Engineer: The target is trehalose-6-phosphate synthase from Pseudomonadota, and the site is a mostly helical surface with a few loop residues.

Target sequence: MPERFLAYEALLEKYPQHHGKIRYTQIAPTSRGDVQAYQDIRHQLENEAGRINGKYGQLGWTPLYYLNQHFDRKLLMKIFRYSDVGLVTPLRDGMNLVAKEYVAAQDPANPGVLVLSQFAGAANELTSALIVNPYDRDEVAAALDRALTMSLAERISRHAEMLDVIVKNDINHWQECFISDLKQIVPRSAESQQRDKVATFPKLA

Starting nanobody: QLQLVESGGGLVQAGGSMRLSCAASRNIDLYLMGWHRQAPGKQRELVAKIYTGVTVYADSVKGRFTISRDNTKNTVYLQMNSLKVEDTAVYYCAANELLSSDAYWGQGTQVTVSS

The two are predicted to dock like this:
């Protein structure tokens, strides 16, 4: 069971003021059909999405969308831009690019809020994110509630600080094009799959 | 494919000013835009970069150069003031989506600062 779905359920249980007002979108790539473990996880996620939607859903409101498909970078960045909260909570080091991509995609005049695992390597750079222990479902739920209710001024301030770090540290990007070609030859499964498994809270119009 | 076209280079006396322009063929809203330069016998070096409202400058140009962008014209500018002979170089416009490995470069424009 993915810890993110259970944390989202804890949010719905403990903070009912959000019912009818938020939507959790889980984006996951289509997995290879020849790996039984991925098929089992997909079925578990589909079952849990159905359970949560059945328990908390209302006419005209589906609290959780599970999208098991591939989105190219351009579309994924648009999804990030229209998401009020980016939930990036790996249980071990990983998903550092996704956390930075979420921040980069935001409109600086109306940015979303990043909720970031203390175990992500990016947590040391993106100190203005809401940092959480991803094993503590209640802490993650509280951070989600905080992110959804945060004032515009605080969201702008947190985002500006993180974006400043990302842009300044990206000096190595053009040098790292060399080096990242070597990283892309290493098995691509972990980081690429993690990038596509971003949970977001898209803005409701 | 993103295309970048620089303009505005030329000859200028030391202490003078010059403005470079870089026109992009498509929307640059989510692009990290920048200027690099390569002096004779030296490696290409970053001069300035901009992403949304965040700017970064090389130490050698801080306080003298200003990068800016006009997203309605898909254009990035480099205002160069108090020019020195050491600023003589070919200036290149560069773009990439932030955190992407794909970079696009213009053909460059010569800036020559005479004493």
């Amino acid at each position: 069971m993915p810890e993110r779905f259970l944390a989202y359920e804890a949010l719905l249980e403990k903070y009912p003021q959000h019912h009818g007002k938020i939507r959790y979108t889980q984006i996951a790539p289509t997995s290879r059909g020849d790996v039984q473990a991925y098929q089992d996880i997909r079925h578990q996620l589909e079952n849990e999405a159905g359970r949560i939607n059945g328990k908390y859903g209302q006419l005209g409101w589906t609290p959780l969308y599970y999208l098991n498909q591939h989105f190219d970078r351009k579309l994924l960045m648009k999804i990030f831009r229209y998401s009020d909260v980016g939930l990036v909570t790996p249980l071990r080091d990983g998903m550092n690019l996704v956390a930075k991509e979420y921040v980069a995609a935001q409109d600086p005049a109306n940015p979303g809020v990043l909720v970031l695992s203390q175990f992500a390597g990016a947590a040391n750079e993106l100190t203005s994110a809401l940092i959480v222990n991803p094993y503590d479902r209640d802490e993650v739920a509280a951070a989600l509630d905080r992110a959804l209710t945060m004032s515009l001024a605080e969201r702008i301030s947190r985002h500006a600080e993180m974006l400043d770090v990302i842009v300044k540290n990206d000096i190595n990007h053009w040098q790292e094009c060399f080096i990242s070609d070597l990283k892309q030859i290493v098995p691509r499964s972990a980081e690429s799959q993690q990038r596509d498994k971003v949970a977001t809270f898209p803005k409701l119009a | 494919q993103l295309q970048l076209v620089e303009s505005g280079g030329g000859l200028v006396q030391a202490g003078g000013s010059m403005r470079l322009s870089c026109a992009a063929s498509r929307n640059i809203d989510l692009y990290l835009m920048g200027w690099h330069r390569q002096a004779p016998g030296k490696q290409r070096e970053l001069v300035a970069k901009i992403y949304t409202g965040v700017t970064v400058y090389a130490d050698s140009v801080k306080g003298r150069f200003t990068i800016s962008r006009d997203n309605t014209k898909n254009t990035v500018y480099l205002q160069m003031n108090s020019l020195k002979v050491e600023d003589t170089a070919v200036y290149y416009c560069a773009a990439n989506e932030l955190l992407s490995s794909d970079a696009y470069w213009g053909q460059g424009t010569q800036v020559t600062v005479s004493s």

Numbering is sequential along each chain, not an antibody scheme. How do they meet?

Analyst: Every structure here is computed, and each binding outcome is judged from those models rather than measured. Binder Y51, T52, V54 and V56 in CDR2 cover target P108, L163, V167 and K168. In CDR3, E97 pairs with target R73, while binder L98 and L99 lie against target I166. Each step edits the template, the best design so far.

Engineer: What comes of V54->L, L98->Y and S100->T together?

Analyst: Predicted binding is greatly reduced. Binder V54 and L98 originally both touch target V167, and larger replacements may not fit. The variant cannot be placed reliably, though, so the cause stays open.

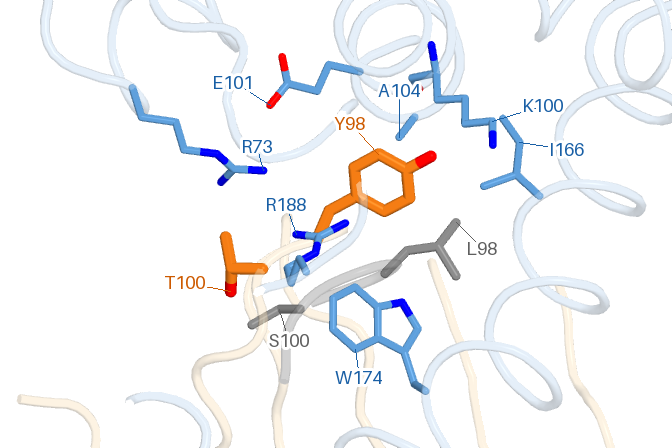
L98->Y and S100->T, with old side chains gray, new ones orange and target residues, including R73, A104 and I166, blue. These views use one predicted model apiece and draw its polar contacts as dashes; the text follows the consensus of the predictions, so the two can differ.

Engineer: And L99->F?

Analyst: It is predicted to improve binding and enters the template. Like leucine, phenylalanine sits among target L97, K100, E101 and I166, and its backbone adds a hydrogen bond to target D170. The ring probably fills this space better, although neighboring binder L98 loses contacts.

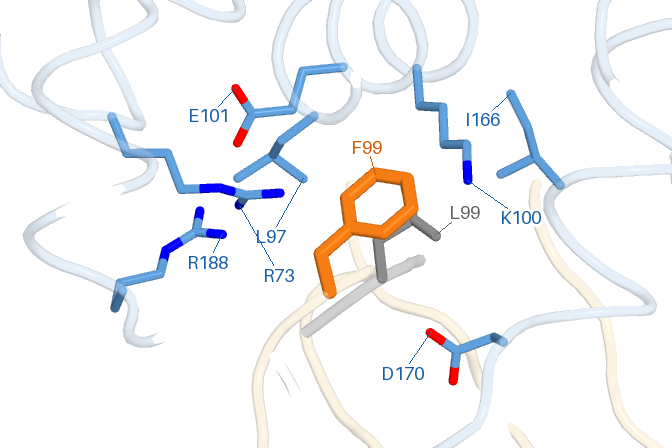
L99->F among target L97, K100, E101, I166 and D170.

Engineer: What about N96->S with S100->G?

Analyst: Predicted binding is essentially unchanged, so the template stays. Serine keeps the hydrogen bond to target H173 and adds one to target W174, which binder L32, H36 and A94 now also touch. Glycine only grazes the target. The added contacts bring no clear benefit.

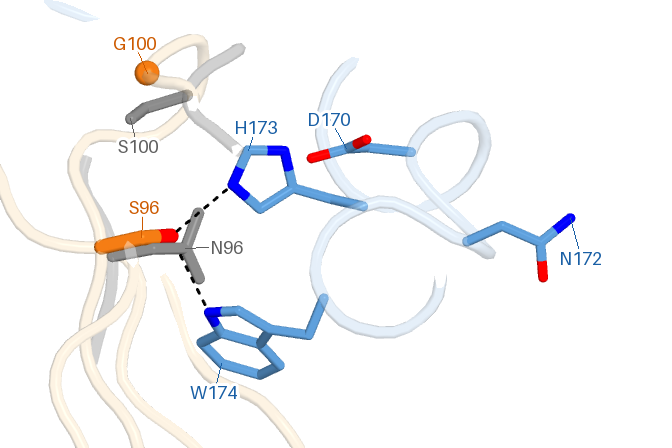
N96->S and S100->G near target H173 and W174.

Engineer: How does D29->R in CDR1 fare?

Analyst: It is predicted to impair binding. Aspartate forms a salt bridge with target R81, whereas arginine puts two positive charges together, probably turning attraction into repulsion.

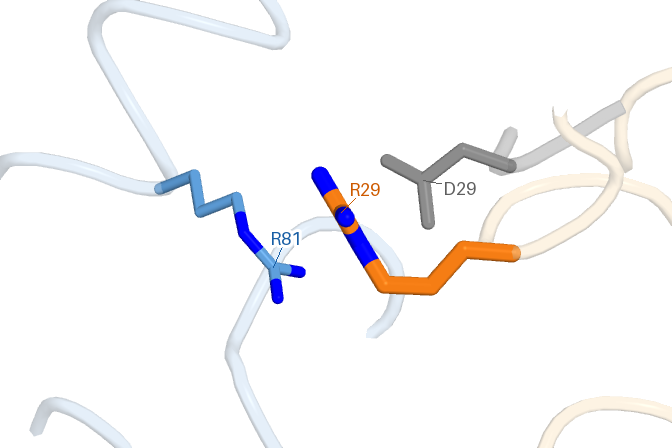
D29->R beside target R81.

Engineer: And D29->E with S100->G?

Analyst: Predicted binding is reduced. Glutamate retains the bridge to target R81, and the glycine backbone gains a hydrogen bond to target H173, but the binder shifts. The longer acid may be responsible, though this pair does not isolate it.

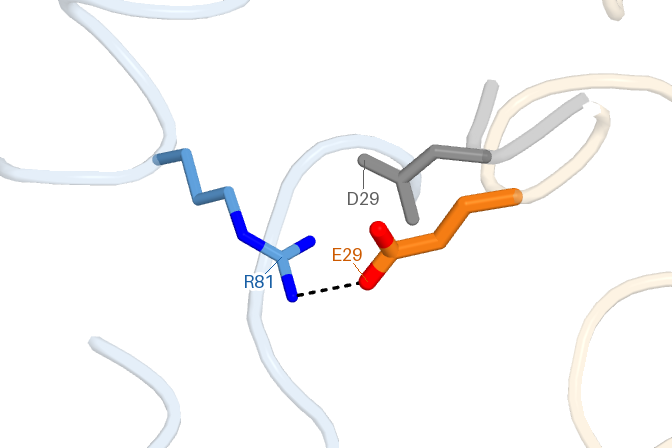
D29->E beside target R81.

Engineer: What does V54->A do?

Analyst: It leaves predicted binding about the same and is not kept. Alanine loses target D164 but still reaches target L163 and V167, suggesting that a small nonpolar group suffices on this patch.

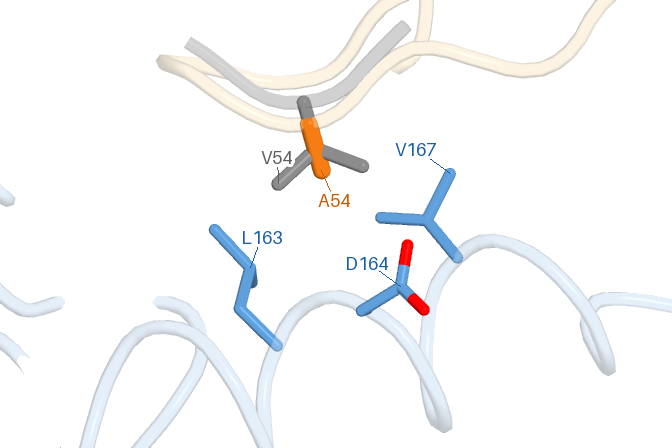
V54->A with target L163, D164 and V167.

Engineer: Suppose G53->V accompanies N96->S and S100->G?

Analyst: Predicted binding is improved, and all three enter the template. Valine rests on target P108, where glycine has no stable contact. Binder S96 keeps the bond to target H173, and in a shifted pose binder L32, H36 and A94 meet target W174. The other two edits are neutral as a pair, so valine appears to make the difference in this combination, plausibly by covering the nonpolar proline ring.

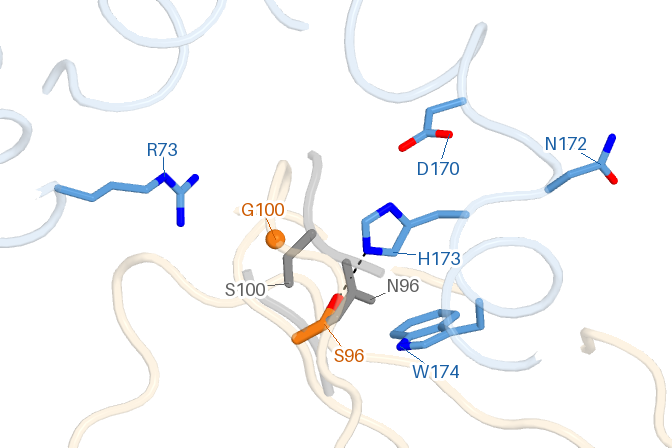
N96->S and S100->G near target D170, H173 and W174.

Engineer: What happens with T52->L and D102->K?

Analyst: The pair is predicted to improve binding and is carried forward. Leucine keeps threonine's contact with target P108 and extends to target L163. In CDR3, lysine replaces an acid close to target D181, though it only brushes that residue. Wider nonpolar contact, relief of repulsion, or both could account for the gain.

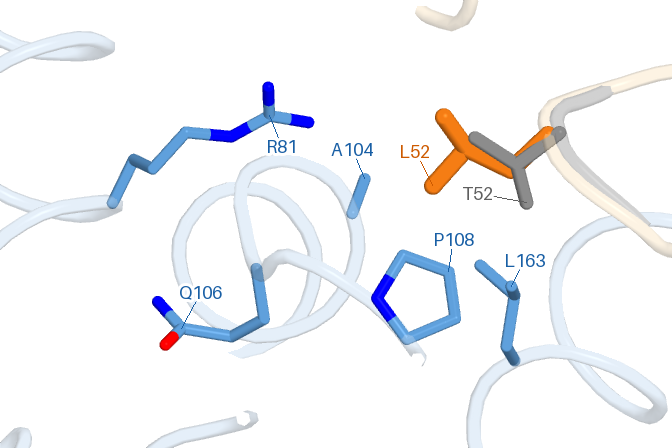
T52->L with target P108 and L163.

Engineer: And V54->Y?

Analyst: Predicted binding is sharply reduced. Tyrosine touches target A160 and L163 but gives up target D164 and V167, and binder L52 loses target L163. The ring seems too bulky for a spot that accepts valine or alanine.

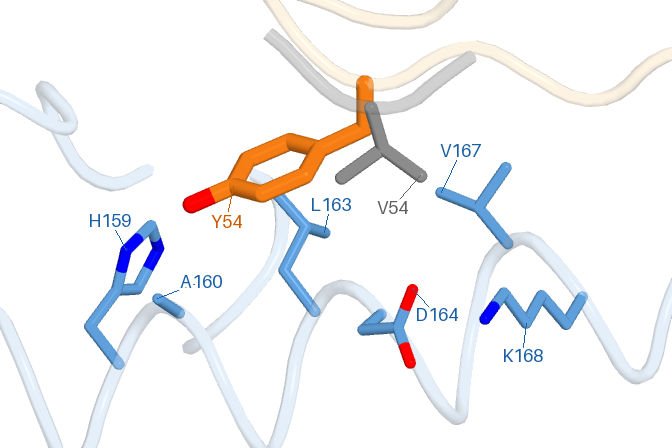
V54->Y among target A160, L163, D164 and V167.

Engineer: How about D29->E, V56->I and A103->S?

Analyst: Together they are predicted to impair binding. The bridge to target R81 survives, as does the contact between binder position 56 and target K168. Serine, however, barely reaches target C177, on which alanine rests. That loss may matter, as may the glutamate, which appears in another weaker variant too.

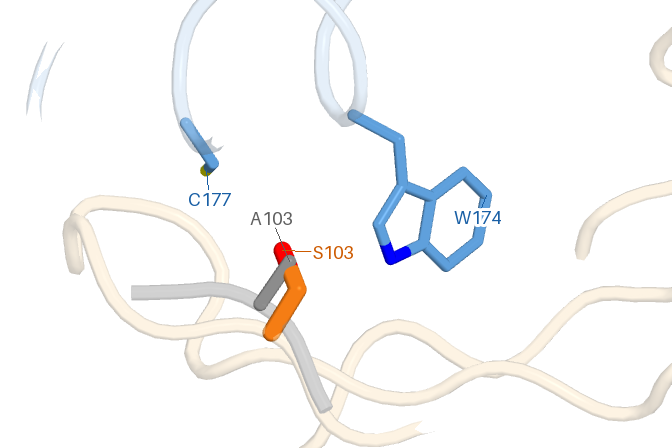
A103->S near target W174 and C177.

Engineer: What follows from Y51->W and G100->Q?

Analyst: Predicted binding is greatly reduced. In the template, tyrosine donates a hydrogen bond to the backbone of target A104 and lies against target L163 and V167. Both edits add bulk, but with no dependable pose for the variant, crowding is only a guess.

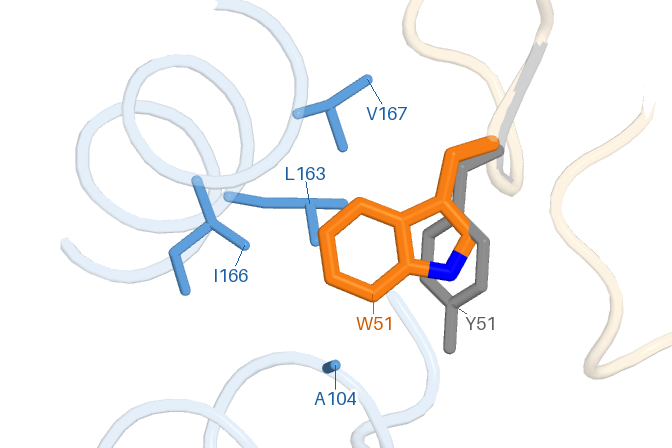
Y51->W, with the variant laid onto the earlier design's pose, near target A104, L163 and V167.

Engineer: And S96->V alone?

Analyst: It is predicted to impair binding severely. Valine touches target H173 and W174 but cannot make serine's hydrogen bond to that histidine, and binder L46 loses the tryptophan. Asparagine and serine both supply the bond, so this position seems to need a polar group.

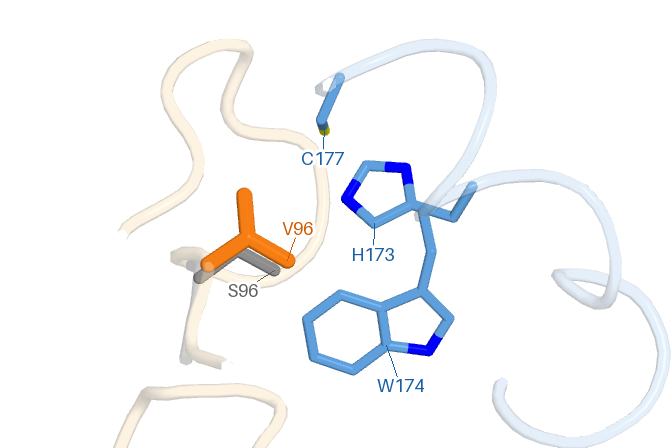
S96->V with target H173, W174 and C177.

Engineer: What about L52->N, V53->G and F99->L?

Analyst: Predicted binding is much reduced. Asparagine loses target L163, glycine loses target P108, and leucine loses target A104. Binder L98 regains contacts, apparently too little to compensate. Each edit removes nonpolar surface, but their shares cannot be separated.

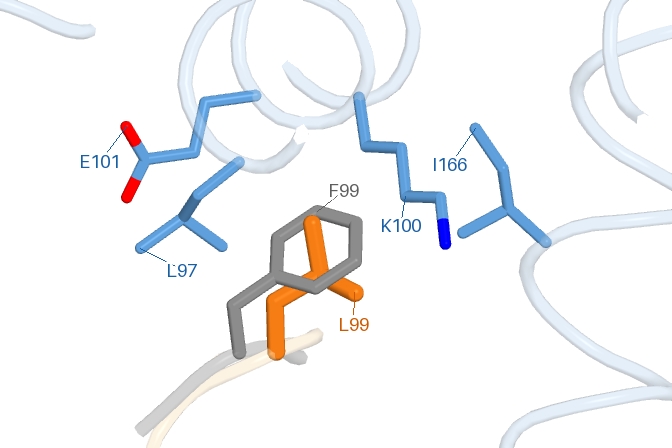
F99->L, with the old binder laid onto the new pose, among target L97, K100, E101 and I166.

Engineer: What does V53->T do?

Analyst: Predicted binding holds about level, and the template keeps valine. Threonine has a similar branched shape and also rests on target P108, so shape may count for more than polarity here.

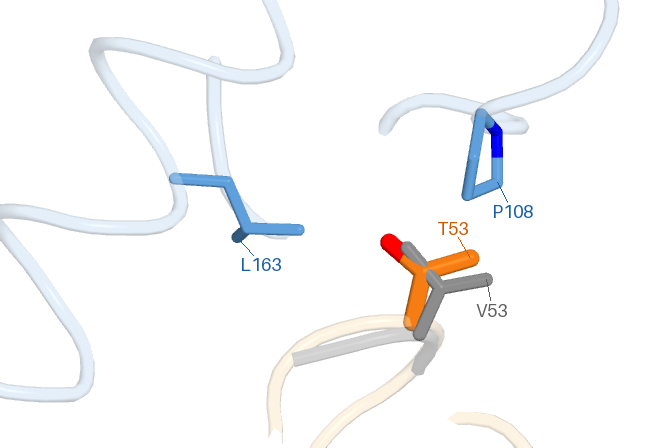
V53->T near target P108 and L163.

Engineer: And S101->V?

Analyst: Predicted binding is about unchanged, so serine stays. This CDR3 residue only skims target C177, S180 and D181. Valine reaches target P187 instead, a contact that seems to add little.

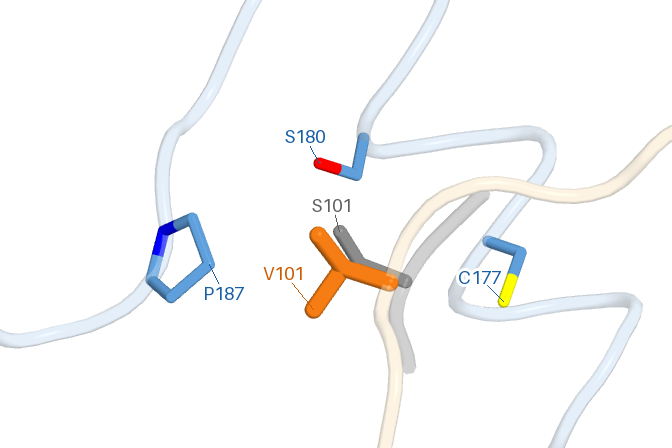
S101->V with target C177, S180 and P187.

Engineer: How do Y51->F and G100->S fare?

Analyst: They are predicted to impair binding strongly. Phenylalanine preserves the ring contacts but lacks the hydroxyl that bonds to the backbone of target A104. Serine finds no lasting partner, while binder L46 loses target W174 and binder F99 loses target A104. The missing hydroxyl is a plausible cause, but replacing glycine may also alter CDR3.

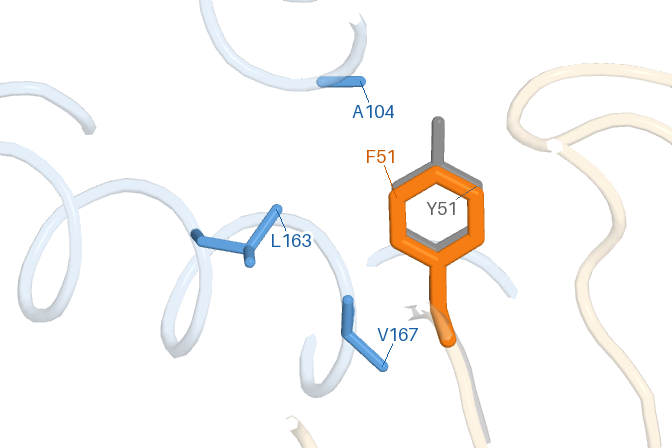
Y51->F beside target A104, L163 and V167.

Engineer: What about R26->K, K49->R and L98->I?

Analyst: Predicted binding is reduced. Binder position 26 remains positive near target K74. Binder K49 hydrogen-bonds to the backbones of target V167 and D170, whereas arginine lies against target I171 and Q175. The pose shifts, with isoleucine meeting target W174 as binder H36 and L46 leave it. The lost backbone bonds may contribute, but no edit is isolated.

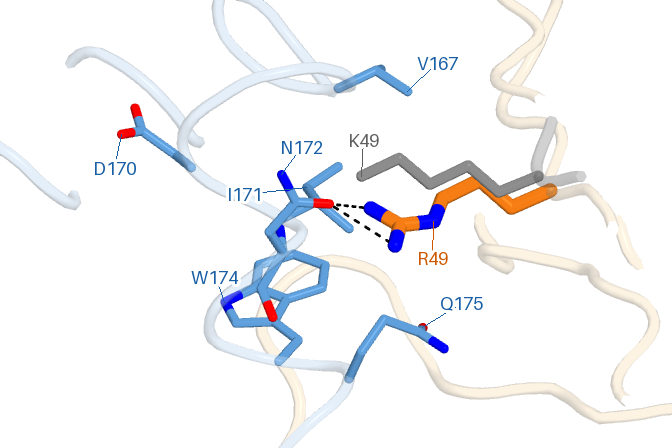
K49->R among target V167, D170, I171 and Q175.

Engineer: Which design comes out best overall?

Analyst: The one carrying T52->L, G53->V, N96->S, L99->F, S100->G and D102->K. Its predicted binding is greatly improved over the start, and its interface is modelled with confidence.

Final sequence: QLQLVESGGGLVQAGGSMRLSCAASRNIDLYLMGWHRQAPGKQRELVAKIYLVVTVYADSVKGRFTISRDNTKNTVYLQMNSLKVEDTAVYYCAASELFGSKAYWGQGTQVTVSS

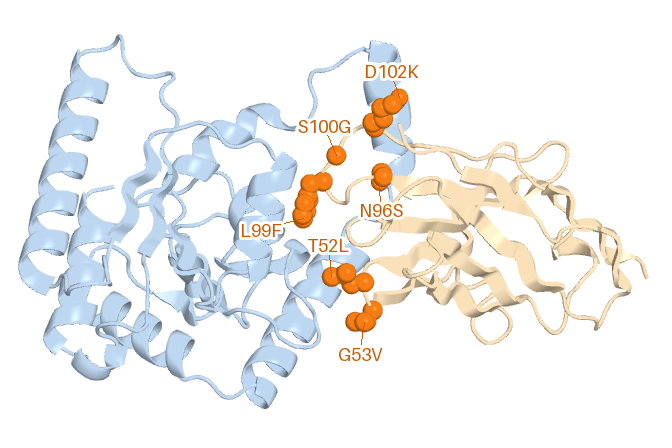
The whole final complex, with the target pale blue, the binder pale orange and side chains that differ from the start as orange spheres.

Engineer: So what does this target want from a binder?

Analyst: The predictions favor well-fitted nonpolar contacts supported by specific polar ones. Binder position 99 suits an aromatic ring beside target L97 and I166. In CDR2, leucine at 52, a branched residue at 53 and a small nonpolar one at 54 cover target P108, L163 and V167. Binder L32, H36, L46, A94 and W105 surround target W174.

The favored polar residues are binder Y51 and K49 for the target backbone, a small hydrogen-bonding residue at 96 for target H173, and binder D29 and E97 for target R81 and R73. Binder G100 and K102 belong to the best design, though neither is assessed alone.

The predictions argue against a positive charge at binder position 29, a large ring at 54 and a nonpolar residue at 96. Less certainly, because those edits come in groups, they also disfavor replacing binder Y51 or K49 and lengthening binder D29.